Q: A lone tryptophan, set in a helix between nearby glutamines, marks this site on D-glycero-alpha-D-manno-heptose-1,7-bisphosphate 7-phosphatase from Microbacteriaceae.

The target is: MTCSEGPQVPWCLFLDRDGVINRRIVGDYVRSWEDFEFVEGAVEAIAKLSVIAPKIVVITNQQGVGKELMTAEDLDIIHGLMTSAIAEAGGRVDAILSCTHLAASKCDCRKPSPGLAIQWLSQNLEVDPSMSVMAGDSDSDIVMARNLASAVGGCEAVAIGKDIGVDADFSYDSLEMMASDLAWASGRV

The starting minibinder, 64 residues long, is: MIKRLKKNPFEILEQEKSNDFSKAIIRLKLKGEDEVIEIRGSDLTESEQTELALEIYKYYKKNQ

The predicted pose of the binder on its target:
């Protein structure tokens, strides 16, 4: 890399949780830590991403809370244990933002709305929001990236896995593969 | 209040941050006025919370 030796302007990597960090449960929700299983390589991937991204923020739709299948406190326990396990491995998650509404409520926080990201960015003004990256395993994550880009001037969309039917800027089979390739981070490192 | 922020320069003095924006508190001052205005996310609808967040971004970043 040539000569841009000053500090990088802080930017944020937004990550989906289900299907990216932890395995999805078919037809159900992760309701407790006993249900939570890291995707193979995800913890190590987050450790690598922590060196690359100045901020790592998880954005997750958790309709199980709105359906009263679990409580907000249950979700907080899961997220506390998740972040502790990631920290033990040398990684970092700077914030976890959850939409707990029913999909039918048409709230402003459920992906593909960029509302949670916009709210976090407004509280972290040192971060350049136009340099954002969103990585996720579903169409709603990619559409969220596009909606955020429209609002703040830019956001790269990274598809994880093979089930995405909309165009992304980059695609990888897993978070581990994304963490091993720096093409998506070009201009940010 | 958001309409005043769209029309008037302001300065953010302090933010009590929260991952749940309904629990956030923002203290700001309209330029030319001495009074500190406190905006609590809990006093806003979800749509207003997002709108406020966007106005903070638009104004602050464009005037940096």
């Amino acid at each position: 890399m040539t000569c841009s030796e000053g500090p990088q302007v802080p930017w944020c990597l937004f990550l989906d949780r289900d299907g990216v960090i932890n395995r999805r449960i078919v037809g159900d929700y992760v309701r407790s830590w006993e249900d939570f299983e890291f995707v193979e390589g995800a913890v190590e991937a987050i450790a690598k991403l922590s060196v690359i991204a100045p901020k790592i923020v998880v954005i997750t739709n958790q309709q199980g809370v709105g359906k009263e299948l679990m409580t907000a406190e249950d979700l907080d326990i899961i997220h506390g244990l998740m972040t502790s396990a990631i920290a033990e491995a040398g990684g970092r998650v700077d914030a976890i933002l959850s939409c707990t509404h029913l999909a039918a409520s048409k709230c402003d926080c459920r992906k593909p709305s960029p509302g949670l990201a916009i709210q976090w960015l407004s509280q972290n003004l040192e971060v350049d929001p136009s340099m954002s990256v969103m990585a996720g395993d579903s169409d709603s994550d990619i559409v969220m990236a596009r909606n955020l880009a429209s609002a703040v001037g830019g956001c790269e969309a990274v598809a994880i896995g093979k089930d995405i039917g909309v165009d992304a800027d980059f695609s990888y089979d897993s978070l581990e593969m994304m963490a091993s390739d720096l093409a998506w981070a070009s201009g940010r490192v | 209040m958001i309409k005043r922020l769209k029309k008037n320069p302001f300065e953010i003095l302090e933010q009590e941050k929260s991952n749940d924006f309904s629990k956030a508190i923002i203290r700001l001052k309209l330029k030319g006025e001495d009074e500190v205005i406190e905006i609590r996310g809990s006093d806003l609808t979800e749509s207003e919370q997002t709108e406020l967040a966007l106005e903070i971004y638009k104004y602050y970043k464009k005037n940096q």

How do they meet?

A: All the structures and outcomes here are computed predictions, and none is a measurement. The binder's second helix runs from target loop residues D108 and C109, along the target helix bearing I118, Q119 and S122, to L125, P129 and V152. A binder loop carrying K17, S18 and F21 gathers around target Q123. Each trial is compared with the working design, the best one so far.

Q: Trial 1 is Y57W. Binder Y57, in the second helix, rests against target P129 and V152 and hydrogen-bonds to the V152 backbone. What happens?

A: It scores about level with the working design, so Y57 stays. Tryptophan touches the same residues without the hydrogen bond, and its broader ring may make up for the loss.

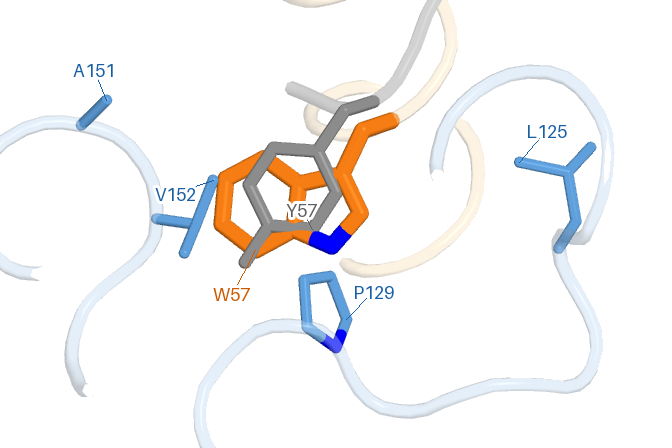
Y57W beside target P129 and V152, with the old side chain gray, the new one orange and target residues blue. These views use one predicted model apiece and draw its polar contacts as dashes; the text goes by what most predictions agree on, which may be fewer bonds.

Q: Trial 2 is E46F, in the same helix. The glutamate lies against target C107, D108 and C109, bonding to the backbone of the latter two. How does a ring fare?

A: The modelled interaction gets stronger, and E46F joins the working design. F46 still touches target D108 and C109 but also reaches G115, L116 and Q119, and its backbone bonds to Q119. Elsewhere, binder N19 moves from target L97 to W120 and binder Q49 bonds to Q119, while binder K17 and I56 lose some contact. The ring probably helps by covering nonpolar surface and removing a negative charge beside D108.

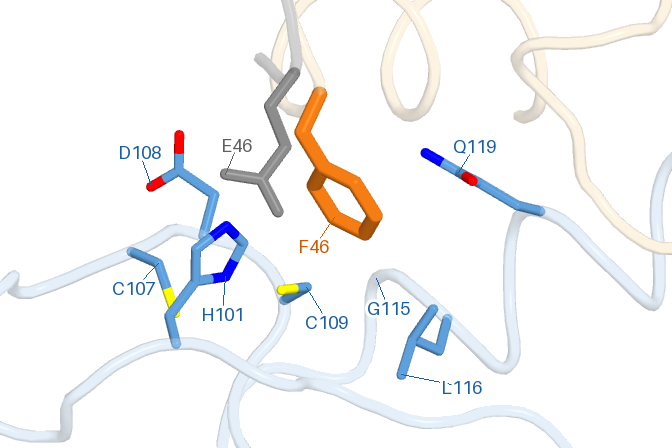
E46F with target D108, C109, G115, L116 and Q119.

Q: Binder I56 leans on target S122 from the second helix. What does I56V do in trial 3?

A: It scores below the working design and is dropped. Valine still meets S122, though with one carbon fewer it may fill the space less well.

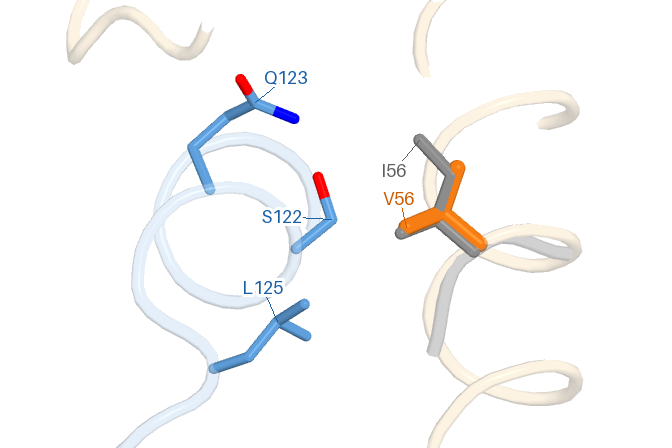
I56V near target S122, Q123 and L125.

Q: Trial 4 pairs F46E with Y60N. Binder F46 bridges the target's D108 loop and Q119 helix, while binder Y60, far along the second helix, touches target L125. What is the result?

A: The modelled interaction gets much weaker, and neither mutation is kept. E46 returns to the backbone of target D108 and C109, giving up G115, L116 and Q119, and binder N19 leaves W120. N60 touches L125 and bonds to its backbone. Losing F46 probably matters, given trial 2, but the share due to Y60N is unknown.

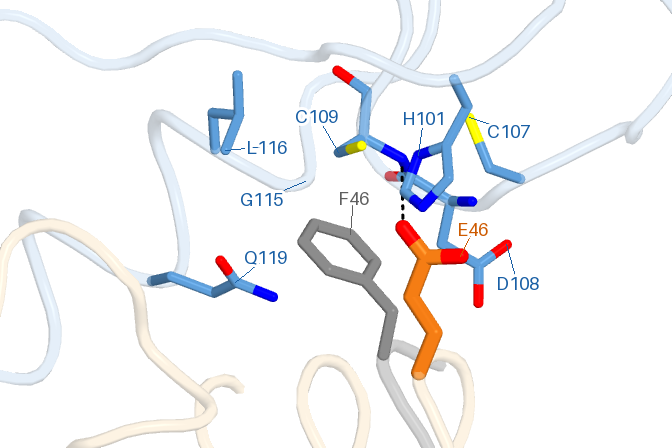
F46E with target C107, D108, C109, L116 and Q119.

Q: In trial 5, Q49H replaces a helical glutamine that hydrogen-bonds to target Q119. How does it compare?

A: The modelled interaction is essentially unchanged, and Q49 remains. Histidine also bonds to Q119 and lies against it, so it seems able to do the same job. The binder loop also adjusts, with N19 trading target W120 for L97.

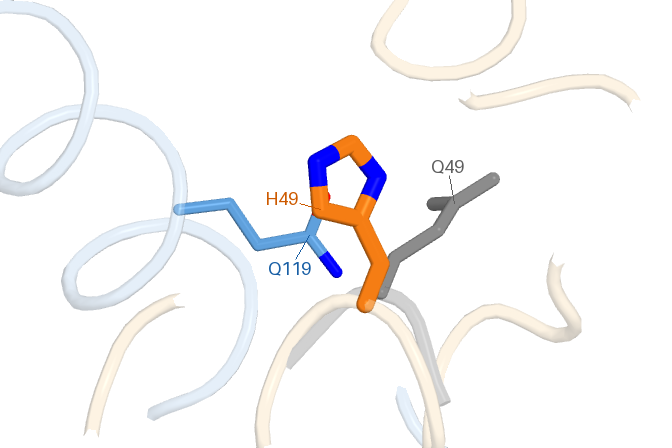
Q49H next to target Q119.

Q: Trial 6 combines F21E and L54R. Binder loop residue F21 covers target Q119 and Q123, and helical L54 sits on target I118. What follows?

A: The pair scores far below the working design and is discarded. No reliable placement of the binder emerges, so there are no new contacts to read. Putting charges where nonpolar side chains meet the target is plausibly costly, but neither mutation can be singled out.

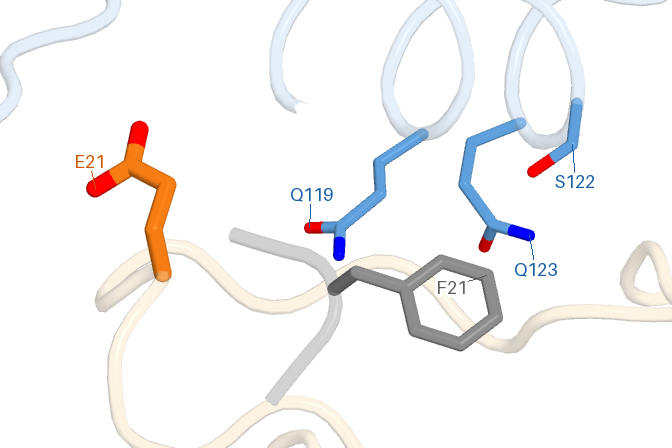
F21E near target Q119, S122 and Q123, with the variant laid onto the earlier design's pose.

Q: Binder A24, in a loop, only grazes target Q123. What about A24I in trial 7?

A: The modelled interaction gets weaker, so alanine stays. Isoleucine does settle against Q123, and binder Q15 gains a bond to it, but the F46 backbone loses its bond to target Q119. The added bulk may nudge the binder out of its fit elsewhere.

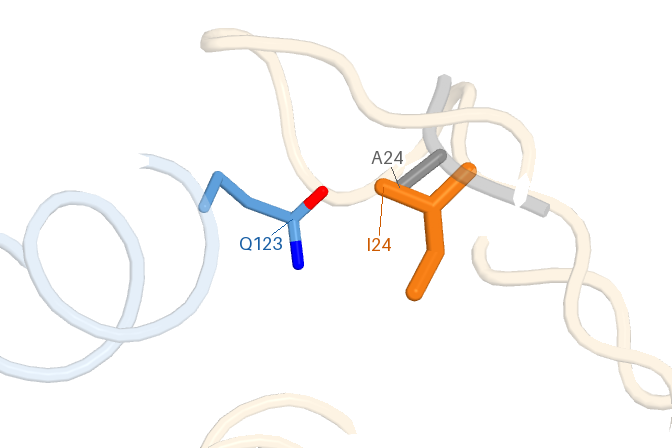
A24I beside target Q123.

Q: Trial 8 makes two loop mutations, S18A and A24G. Binder S18 bonds through its backbone to target Q123, which A24 brushes. How do they do?

A: Together they score far below the working design, and both are dropped. The binder's position becomes uncertain. Removing a hydroxyl and adding a flexible glycine could each loosen the loop, and this trial cannot separate them.

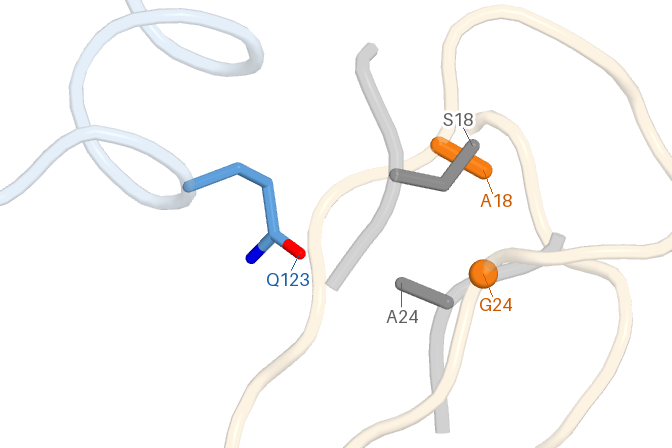
S18A and A24G near target Q123, with the variant overlaid on the earlier design's pose.

Q: Trial 9 is Q15K, in the binder's first strand, where the glutamine makes only glancing contact with target Q123 and L125. What is predicted?

A: A much weaker modelled interaction, so Q15 is retained. The variant has no dependable pose, and the faint original contacts do not explain so large a loss.

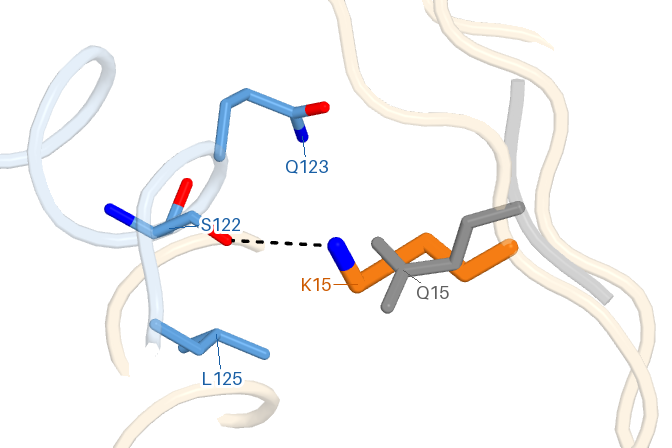
Q15K with target S122, Q123 and L125.

Q: Binder K17 lies against target Q123 from the loop. Where does K17F land in trial 10?

A: It scores far below the working design and is set aside. The prediction cannot place the binder with any certainty. Perhaps a rigid ring cannot lie along Q123 as a flexible lysine does.

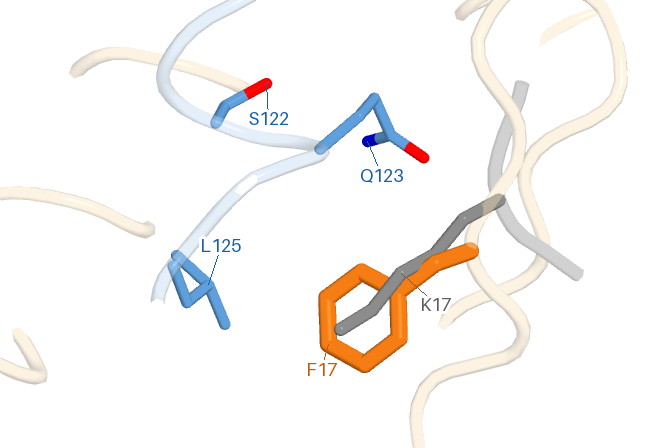
K17F with target S122, Q123 and L125.

Q: Trial 11 is L54M, at the helical leucine touching target I118. What changes?

A: The modelled interaction gets stronger, and M54 is carried forward alongside F46. Methionine keeps I118 and extends to target A151, while binder N19 picks up target A95. The longer, unbranched side chain probably reaches nonpolar surface that leucine misses.

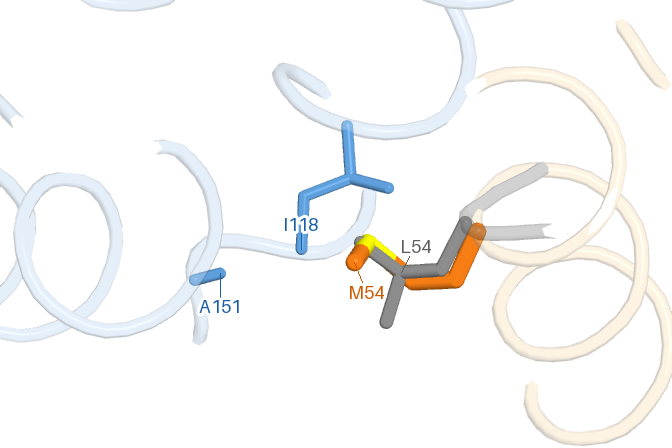
L54M beside target I118 and A151.

Q: Trial 12 is F46L. The binder's ring contacts target D108, C109, G115, L116 and Q119. How does leucine compare?

A: It scores far below the working design, which keeps F46. The binder shifts, L46 touches target I118 instead, and binder N19 loses A95 and W120. Since both glutamate and leucine trail phenylalanine, the ring's size and flat shape seem to matter beyond simply being nonpolar.

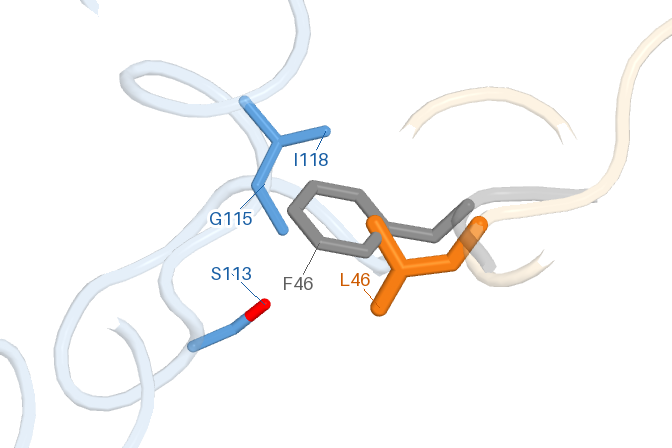
F46L near target S113, G115 and I118, with the old binder laid onto the new pose.

Q: Next door in the helix, binder S47 scarcely reaches target D108. What comes of S47H in trial 13?

A: The modelled interaction gets weaker, and serine stays. Histidine both touches D108 and hydrogen-bonds to it, so the contacts do not account for the decline.

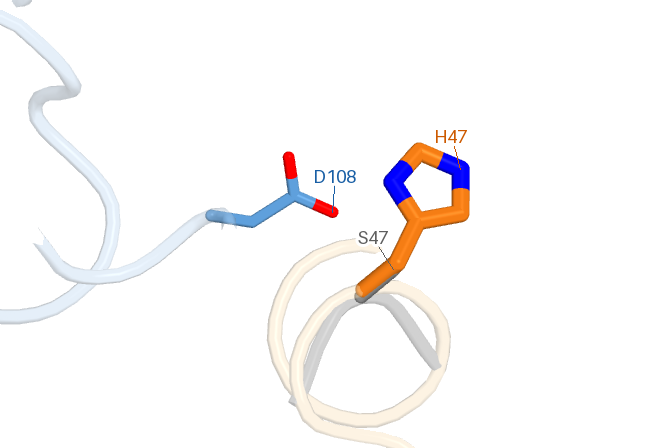
S47H next to target D108.

Q: Trial 14 joins N19D and Q49R. In the binder loop, N19 touches target A95 and W120 and bonds to W120. In the helix, Q49 bonds to target Q119. What is the outcome?

A: The pair scores far above the working design, and both mutations are adopted. D19 keeps the asparagine's contacts and adds a hydrogen bond to target N124. R49 lies against Q119 without the former bond, and binder Q15 now bonds to Q123. A carboxylate is a good acceptor for the NH groups of tryptophan and asparagine, and arginine offers a long chain for packing. Either or both could be responsible.

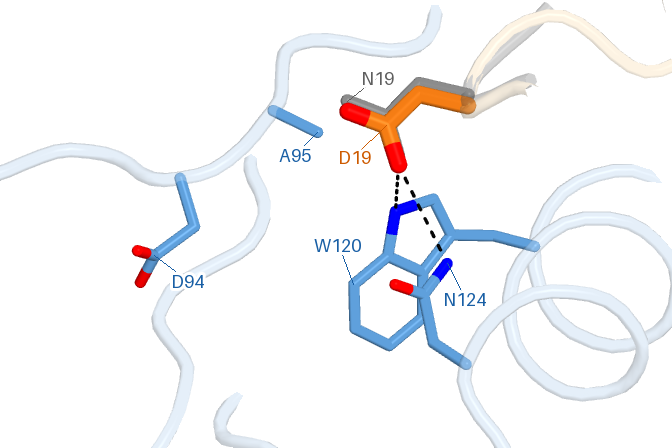
N19D among target D94, A95, W120 and N124.

Q: Trial 15 is F21S, at the loop ring covering target Q119 and Q123. How does serine fare?

A: The modelled interaction gets much weaker, so it is not kept. S21 touches and bonds to Q119 but no longer reaches Q123. Binder Q15 loses its bond to Q123, and binder D19 leaves W120 for target I96 and L97. The new bonds apparently cannot replace the ring's broad cover.

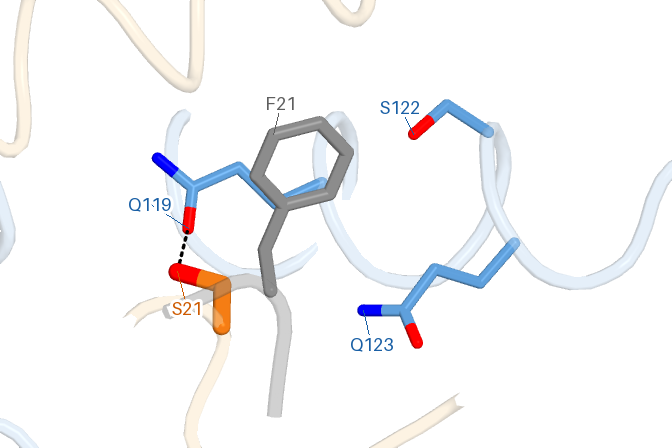
F21S with target Q119, S122 and Q123.

Q: And F21V in trial 16, replacing that same ring over Q119 and Q123?

A: Valine also scores far below the working design, and F21 stays. It touches only Q119, and binder D19 again loses target W120. With polar and nonpolar replacements both falling short, the ring's span probably helps hold the loop in position.

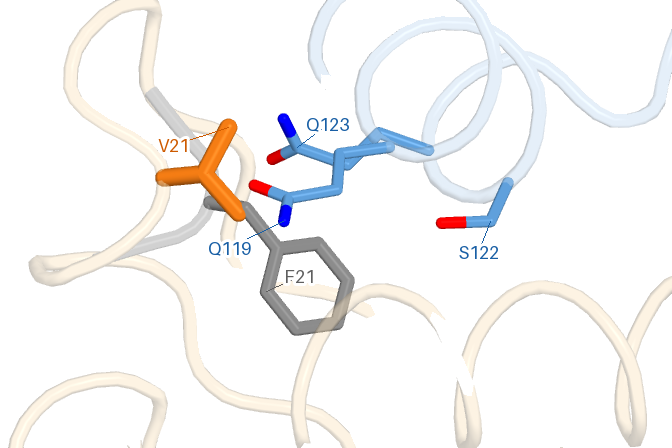
F21V with target Q119, S122 and Q123.

Q: Trial 17 is T50V. Binder T50, in the second helix, rests on target I118 and hydrogen-bonds to Q119. What does valine do?

A: The modelled interaction gets much weaker, and T50 is retained. No trustworthy pose is found. Valine has nearly threonine's shape, with a methyl in place of the hydroxyl, which suggests that the bond to Q119 is important.

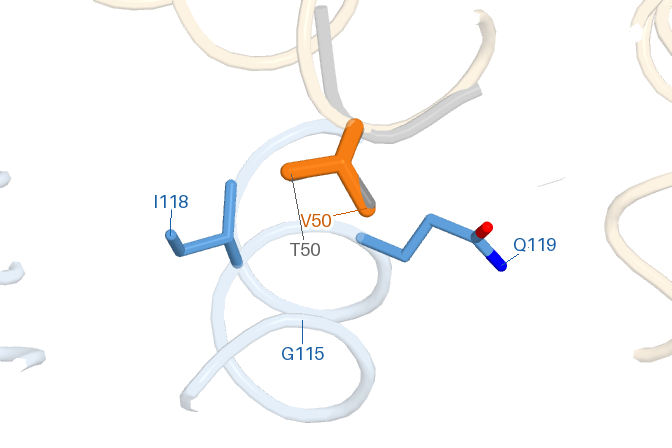
T50V near target G115, I118 and Q119.

Q: Which design is best overall?

A: The one carrying N19D, E46F, Q49R and L54M. It scores far above the start, and its interface is confidently predicted.

Its sequence is: MIKRLKKNPFEILEQEKSDDFSKAIIRLKLKGEDEVIEIRGSDLTFSERTELAMEIYKYYKKNQ

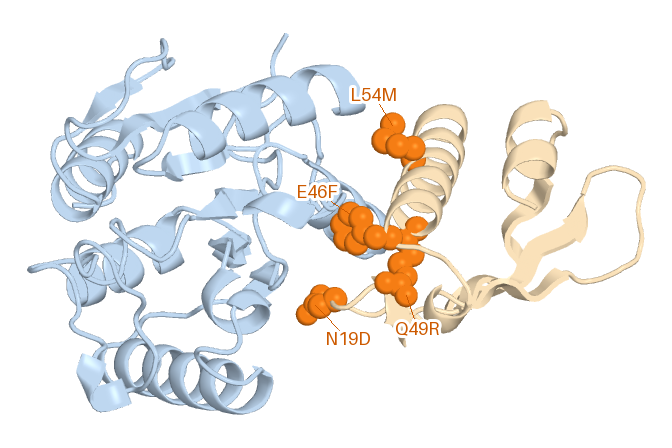
The whole final complex, with the target pale blue, the binder pale orange and side chains that differ from the start as orange spheres.

Q: What does this target want from a binder?

A: The predictions favor close packing around target I118, Q119 and Q123, supported by well-placed hydrogen bonds. On the binder helix, that means phenylalanine at 46 between target C109 and L116, threonine at 50 bonding to Q119, and methionine at 54 reaching I118 and A151. Isoleucine is preferred to valine at 56, and either tyrosine or tryptophan serves at 57. In the binder loop, they favor phenylalanine at 21 across Q119 and Q123. Aspartate at 19, facing target W120 and N124, is favored jointly with arginine at 49.

They argue against shrinking the rings at 21 and 46, removing the hydroxyl at 50, or adding bulk at 24 and 47, and against lysine at 15 or phenylalanine at 17. An added contact does not guarantee a stronger predicted interaction, and a residue that hardly meets the target is not necessarily free to change.